# A minibinder interface with an actinomycete helix-turn-helix protein

The target is an HTH cro/C1-type domain-containing protein from Actinomycetes, possibly represented here by a single domain.

Target sequence: MDDEMERRIGIAIRQWRIDAGLSQDELADRASLSRSAVQALETGRGSRLATLIRVLRALDRADALDALAPRTGPSPIEQLAAQRRADRRTSRAPRVGRRG

The site is a largely helical, nonpolar surface including Met5, Ile9, Trp16, Leu49, Leu52, Leu65 and Leu68, bordered by charged residues such as Glu6 and Arg61. The binder has 78 residues and three helices.

Starting design: SREERERIRRLIREFAERAAEEPEFADLEDEDDMRLMILGRIVIMEEVERGGLSDEEIVERALKAMKEAKEERERRRQ

Co-folded model of the target and the binder:
Amino acid sequence: MDDEMERRIGIAIRQWRIDAGLSQDELADRASLSRSAVQALETGRGSRLATLIRVLRALDRADALDALAPRTGPSPIEQLAAQRRADRRTSRAPRVGRRG
Amino acid sequence: SREERERIRRLIREFAERAAEEPEFADLEDEDDMRLMILGRIVIMEEVERGGLSDEEIVERALKAMKEAKEERERRRQ
């Protein structure tokens, strides 16, 4: 029982591809992947995280990636931005920005 | 459908919040941990499409799948 997580992921990807009416070649083309990468993912033999992400996007299943960042609470960047916003209320005139 | 997408997004948020409350998932930093979170989201999307379960049942299934996969990963490391 090598990797049940990969098997479950692969089964879902395959079903969603079939539901979308796509061949493995068509999905690979949409995701900018080789057909063998799609096939390996679908059969649970593993994939890079980037491969999984590309496939999910190509299948219009990007909701699976929503709010995935490892920092599921306020990120350090968001925390810093909030602090900087509180400190620099007058920094609203960056002349190098877009006119829009 | 739009209604299904909104339900899925709401459930994914609840799943993420509940996962973050658990000690074993509070610090998800590597790619394998991200795959566990993706697995949970996939379960949510599947169960919404399949129908027949309440929101709470779906989130619980997603958490269970993630925890089982983490335990299996840890066994394989031995």
């Amino acid at each position: 029982m090598d990797d049940e997580m990969e098997r479950r992921i692969g089964i879902a990807i395959r079903q969603w591809r079939i539901d979308a009416g796509l061949s493995q070649d068509e999905l690979a083309d949409r995701a900018s992947l080789s057909r063998s990468a799609v096939q390996a993912l679908e059969t649970g033999r593993g994939s890079r995280l980037a491969t999984l992400i590309r496939v999910l996007r190509a299948l219009d299943r990007a909701d699976a990636l929503d709010a995935l960042a490892p920092r599921t609470g306020p990120s350090p960047i968001e925390q810093l931005a909030a602090q900087r916003r509180a400190d620099r209320r007058t920094s609203r005139a960056p002349r190098v920005g877009r006119r829009g | 459908s739009r209604e299904e997408r909104e339900r899925i997004r709401r459930l994914i948020r609840e799943f993420a919040e509940r996962a973050a409350e658990e000690p074993e998932f509070a610090d998800l930093e590597d790619e394998d941990d991200m795959r566990l979170m993706i697995l949970g989201r996939i379960v949510i999307m599947e169960e919404v499409e399949r129908g027949g379960l309440s929101d709470e049942e779906i989130v619980e299934r997603a958490l269970k799948a993630m925890k089982e996969a983490k335990e299996e990963r840890e066994r394989r490391r031995q």

All structures and outcomes here come from computation, not measurement. Each trial applies replacements to the best design so far and is compared with it.

## Helix 2 and the target's N-terminal helix

Trial 1 combines R35M and L39A in helix 2. Arg35 touches target Met5, Glu6 (a salt bridge) and Ser47 (hydrogen bonds); Leu39 meets target Met5 and Arg8. In simulations, the variant is predicted to bind far less favorably. No reliable pose emerges, possibly because polar anchoring and nonpolar bulk disappear together.

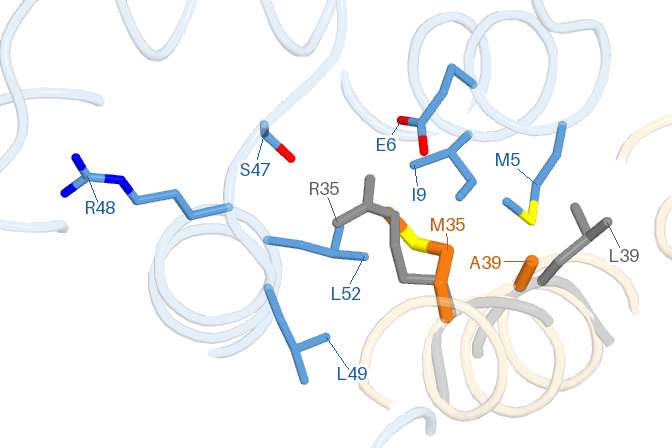
R35M and L39A overlaid on the earlier pose near target Met5, Glu6 and Ser47, with old side chains gray, new ones orange and target residues blue. Here and below, any dashes link polar atoms that lie close in one sampled model; some don't hold up in repeat predictions, and the text doesn't count them.

Trial 2 pairs L28R, at a loop residue grazing target Pro70, with I42V, at a helix 2 residue resting against target Ile9 and Trp16. The pair is predicted to disfavor binding strongly. Arg28 still grazes Pro70, but Val42 only skims its neighbors, suggesting that the shorter side chain underfills this spot.

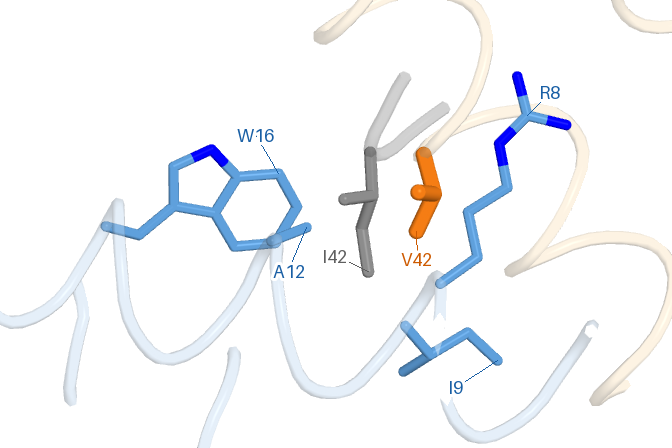
I42V beside target Arg8, Ile9, Ala12 and Trp16.

Trial 3 makes E49A and A69S. Glu49, in helix 2, hydrogen-bonds to target Trp16 and pairs with Arg61; Ala69, in helix 3, touches target Met5. Predicted affinity falls sharply. The pose is uncertain; losing the carboxylate's polar links is a plausible cause, though A69S may contribute.

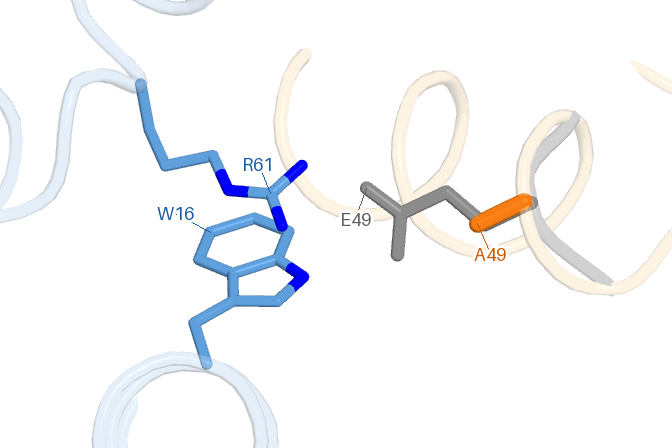
E49A overlaid on the earlier pose near target Trp16 and Arg61.

Trial 4 introduces E31L, I42M and A65E. Glu31 lies against target Leu49, Ile42 against target Ile9 and Trp16, and Ala65 brushes target Arg8. The result is expected to be a much weaker binder. It cannot be placed reliably, so contacts offer no explanation, although position 42 is again involved.

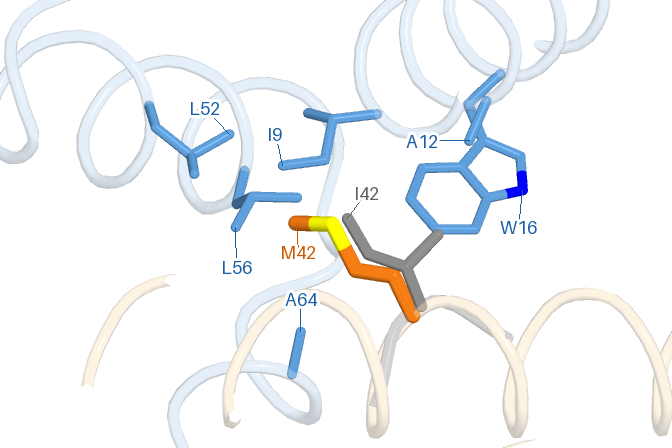
I42M overlaid on the earlier pose near target Ile9, Ala12 and Trp16.

Trial 5 tests A20D, L39F and E72N. Ala20 has no stable contact, Leu39 meets target Met5 and Arg8, and Glu72 grazes target Met1. The variant is predicted to bind more favorably, and all three replacements are carried forward. Phe39 additionally reaches target Ile9, while Asp20 and Asn72 make no lasting contact. The ring probably fills this surface better, though its effect is not isolated.

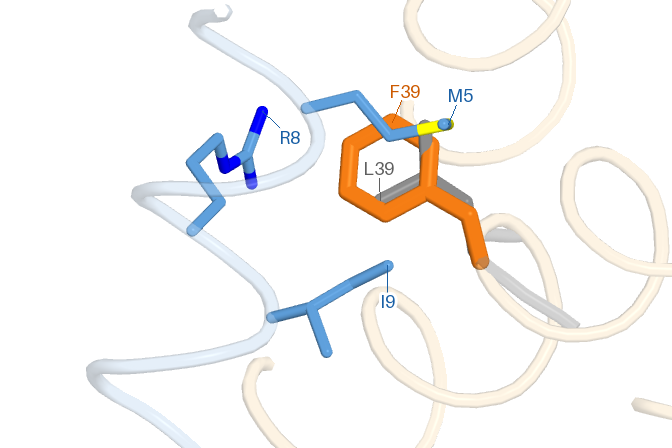
L39F near target Met5, Arg8 and Ile9, with the old binder overlaid on the new pose.

Trial 6 applies I8V, E29Q and F39M. Ile8 brushes target Asp63, Glu29 has no steady partner, and Phe39 covers target Met5, Arg8 and Ile9. The set is computed to disfavor binding. Met39 loses Arg8, and binder Glu46 leaves target Ala12, suggesting that a flexible chain covers this helix less well than a ring.

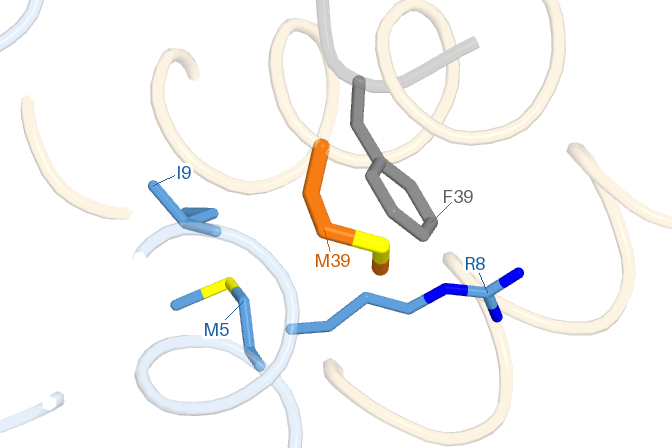
F39M beside target Met5, Arg8 and Ile9.

Trial 7 makes M34I and L36I in helix 2, where Met34 contacts target Leu49 and Pro76, and Leu36 contacts target Met5. The pair is predicted to enhance affinity and is retained. Both isoleucines keep those partners, and binder Arg41 regains a hydrogen bond to the target Ala67 backbone. Branched side chains may fit more snugly, but the contacts explain little.

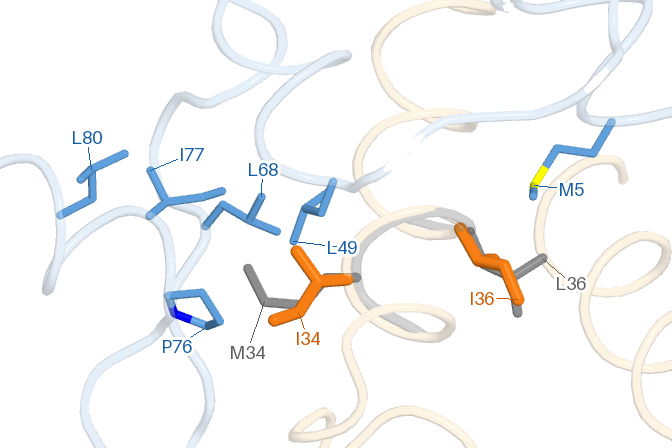
M34I and L36I near target Met5, Leu49 and Pro76.

## The leucine-rich surface and its margins

Trial 8 combines E29F, R35F and E46H. Glu29 lacks steady contacts, Arg35 engages target Met5, Glu6, Ser47, Arg48 and Leu52, and Glu46 touches target Ala12. These replacements are expected to leave a far weaker binder. The pose shifts, and no new side chain holds a contact. A rigid ring may suit the partly polar surroundings of position 35 poorly.

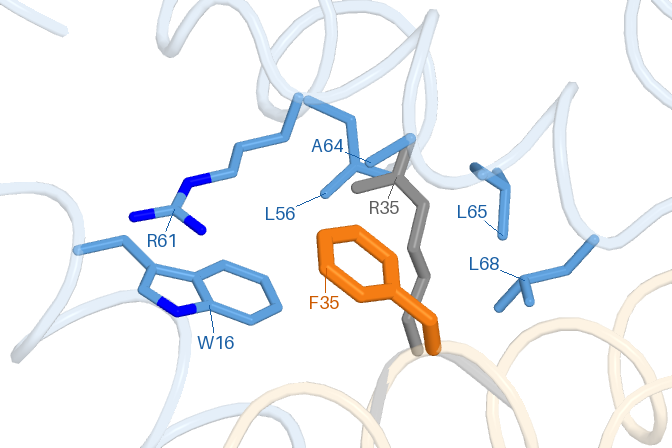
R35F with target Trp16, Leu65 and Leu68, the old binder overlaid on the new pose.

Trial 9 introduces R41A and A69G. Arg41, in helix 2, contacts target Ala64 and Leu68 and hydrogen-bonds to the Asp66 and Ala67 backbone; Ala69 touches target Met5. In simulations, the variant is predicted to bind about as favorably, and it is not kept. Both positions lose most contact, but the pose shifts and binder Ile12 settles against target Ala64, Ala67 and Leu68, perhaps compensating.

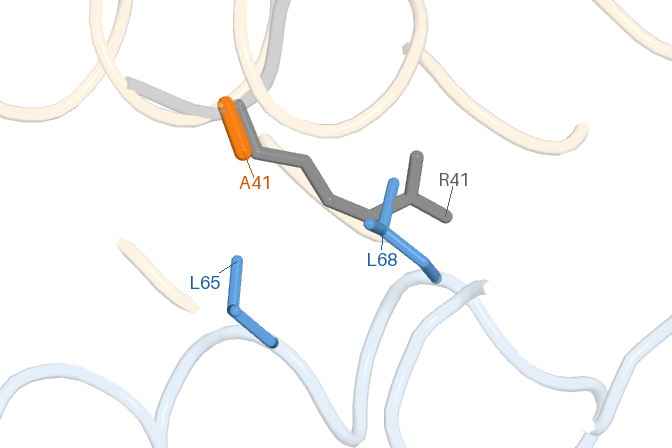
R41A near target Leu65 and Leu68, with the old binder overlaid on the new pose.

Trial 10 pairs L28I, beside target Pro70, with R35M, at the arginine linked to target Glu6, Ser47 and Arg48. The pair is computed to be roughly binding-neutral and is set aside. Met35 trades polar links for contact with target Leu49, keeping Leu52. A charge here thus appears dispensable, which points toward L39A in trial 1, although the backgrounds differ.

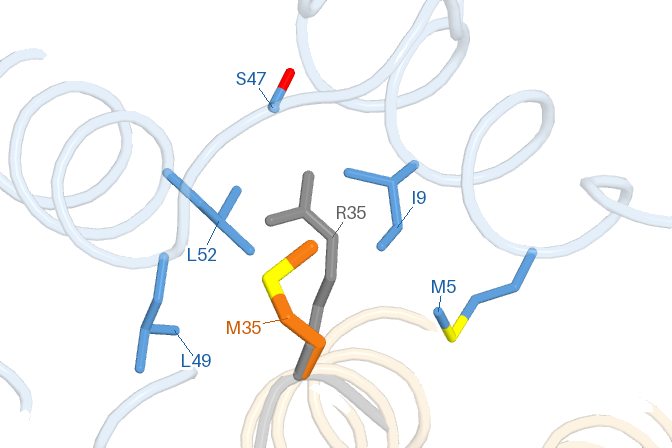
R35M near target Ser47, Leu49 and Leu52, with the old binder overlaid on the new pose.

## The middle of helix 2

Trial 11 makes I42W and E46W, at residues facing target Ile9 and Trp16, and target Ala12, respectively. They are predicted to reduce affinity greatly. No dependable pose results; tryptophans one helical turn apart probably crowd the target helix.

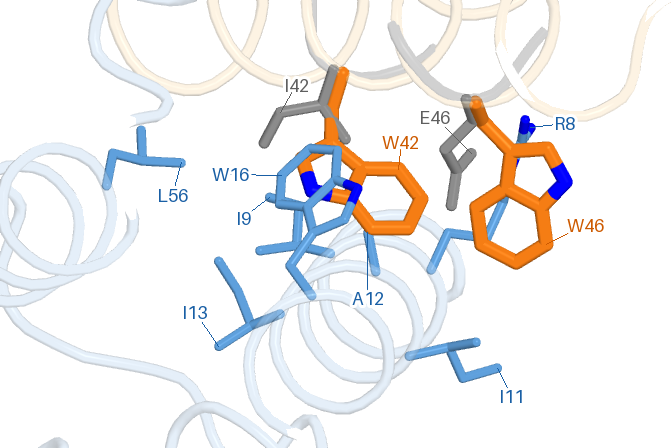
I42W and E46W overlaid on the earlier pose near target Ile9, Ala12 and Trp16.

Trial 12 tests F39H and R76A. Phe39 covers target Met5, Arg8 and Ile9, while Arg76, in helix 3, skims target Asp2 and Asp3. The result is expected to be a weaker binder. His39 loses Ile9 and Ala76 has no partner, although binder Glu46 gains a salt bridge to target Arg8. A smaller, more polar ring likely covers this patch less well.

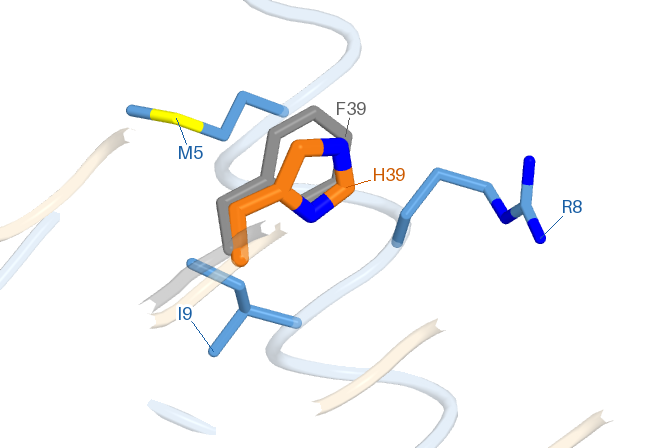
F39H beside target Met5, Arg8 and Ile9.

Trial 13 applies A26Y, R35L and F39E. Ala26 is a loop residue without steady contacts, Arg35 bridges to target Glu6, and Phe39 lies over target Met5, Arg8 and Ile9. The variant is computed to bind far less favorably. Its pose is unresolved; burying a carboxylate against Met5 and Ile9 may be the main cost.

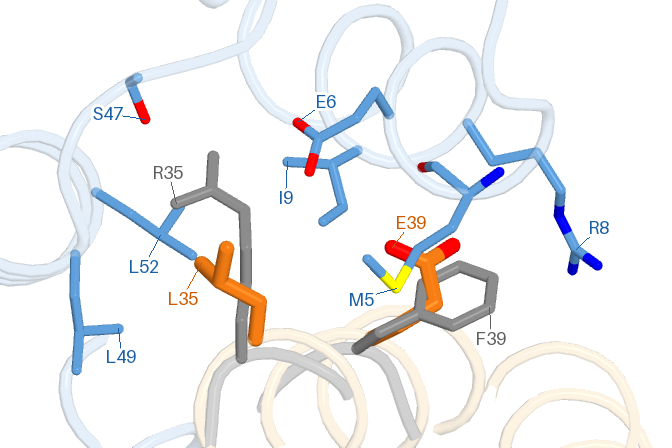
R35L and F39E overlaid on the earlier pose near target Met5, Glu6 and Ile9.

## Helix 1 and the ends of the interface

Trial 14 combines I8P, at a helix 1 residue brushing target Asp63, with R35E, at the partner of target Glu6. The pair is predicted to disfavor binding strongly. The pose shifts, leaving Glu35 against target Leu65. Repulsion from Glu6 and helix distortion by proline are both plausible causes.

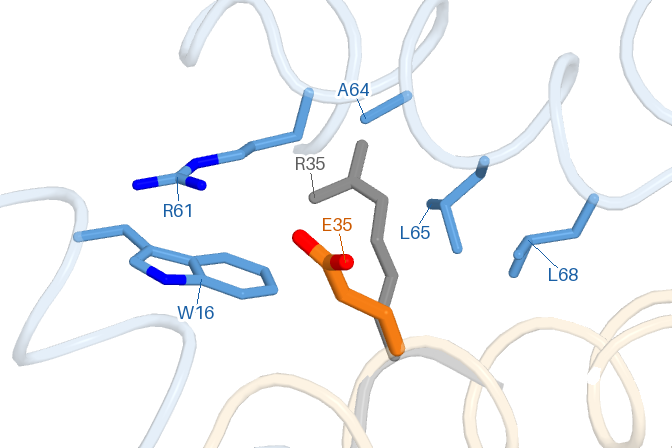
R35E with target Ala64, Leu65 and Leu68, the old binder overlaid on the new pose.

Trial 15 introduces D20Y and R76V. Asp20, in helix 1, now pairs with target Arg71, and Arg76 skims target Asp2 and Asp3. Predicted affinity is roughly preserved, and neither replacement is kept. Tyr20 hydrogen-bonds to the backbone of target Leu68 and Ala69 and touches Pro70, while Val76 has no partner. These peripheral exchanges seem to balance.

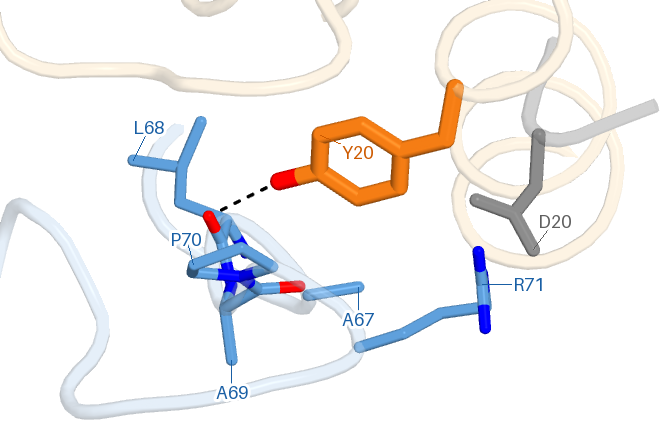
D20Y near target Leu68, Ala69, Pro70 and Arg71.

Trial 16 makes R41V and M45L. Arg41 engages target Ala64, Asp66, Ala67 and Leu68; Met45 spans target Trp16, Arg61, Asp63 and Ala64. The variant is expected to be a comparable binder and is not adopted. Val41 retains Ala64 and Leu68, and Leu45 retains only Trp16 and Ala64. The pose shifts, and binder Ile12 again reaches target Ala64, Ala67 and Leu68, possibly offsetting the losses.

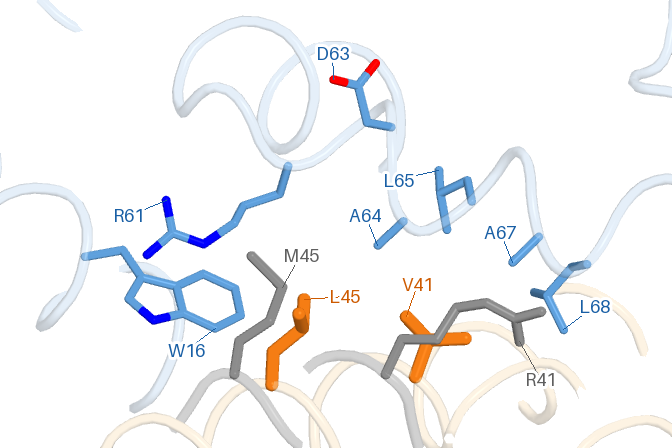
R41V and M45L near target Trp16, Ala64 and Leu68.

Trial 17 pairs R35K with R41V. Arg35 links to target Glu6, Ser47 and Arg48, and Arg41 to the target Asp66 and Ala67 backbone. In simulations, the variant is predicted to bind more favorably, and both replacements are carried forward. Lys35 keeps Glu6 and the Ser47 backbone while lying along target Leu49 and Leu52. In a shifted pose, Val41 meets target Leu65 and Leu68, and binder Ile12 makes the same move as before. Lysine plausibly combines methionine's nonpolar fit with arginine's charge, though neither replacement is tested alone.

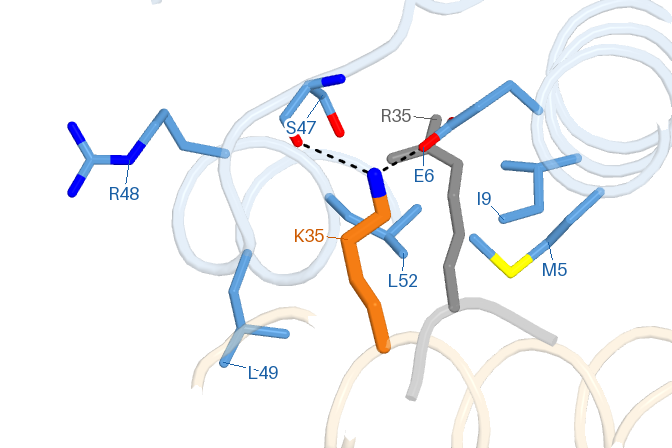
R35K near target Glu6, Ser47, Leu49 and Leu52.

Trial 18 tests I36A and A69F, at residues that both touch target Met5. The pair is computed to disfavor binding strongly. Phe69 keeps Met5 but Ala36 does not, and binder Glu31 loses its salt bridge to target Arg48. Moving bulk from helix 2 to helix 3 may spoil the fit around Met5.

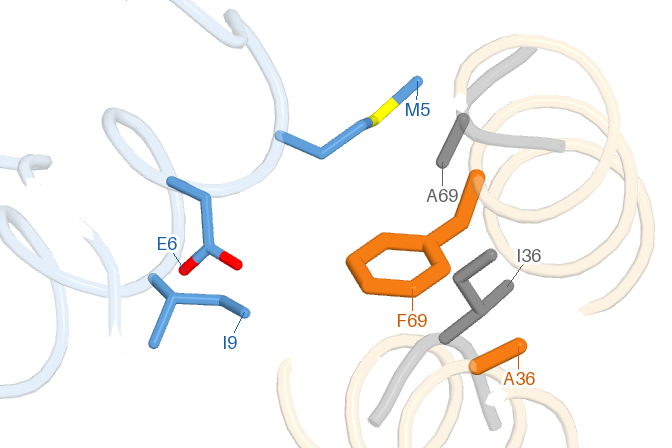
A69F and I36A near target Met5, Glu6 and Ile9.

## The resulting interface

The best design overall comes from trial 17 and carries A20D, M34I, R35K, L36I, L39F, R41V and E72N. It is predicted to bind far more favorably than the starting design, with a confidently modelled interface.

Final design: SREERERIRRLIREFAERADEEPEFADLEDEDDIKIMIFGVIVIMEEVERGGLSDEEIVERALKAMKEAKENRERRRQ

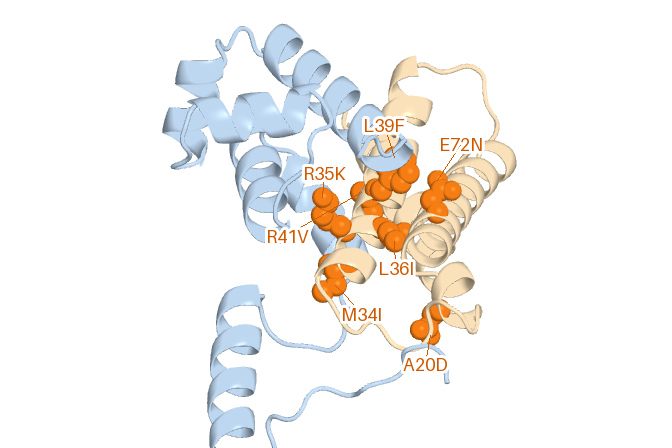
The final complex, with the target pale blue, the binder pale orange and side chains that differ from the start as orange spheres.

The predictions favor a nonpolar face on binder helix 2: Phe39 over target Met5, Arg8 and Ile9; Ile42 against Ile9 and Trp16; Ile36 beside Met5; and Ile34, Ile38 and Val41 along the target's leucines. Binder Ile12 extends this face from helix 1, apparently helped by a short side chain at 41.

At the edges, the favored design places a flexible cation at 35, toward target Glu6, and glutamates at 31 and 49, toward target Arg48 and Arg61. Because replacements always come in groups, the cautions are inferences. The predictions argue against small or polar residues at 39, departures from isoleucine at 42, aromatic or acidic residues at 35, loss of Glu49, and shrinking position 36 while enlarging 69.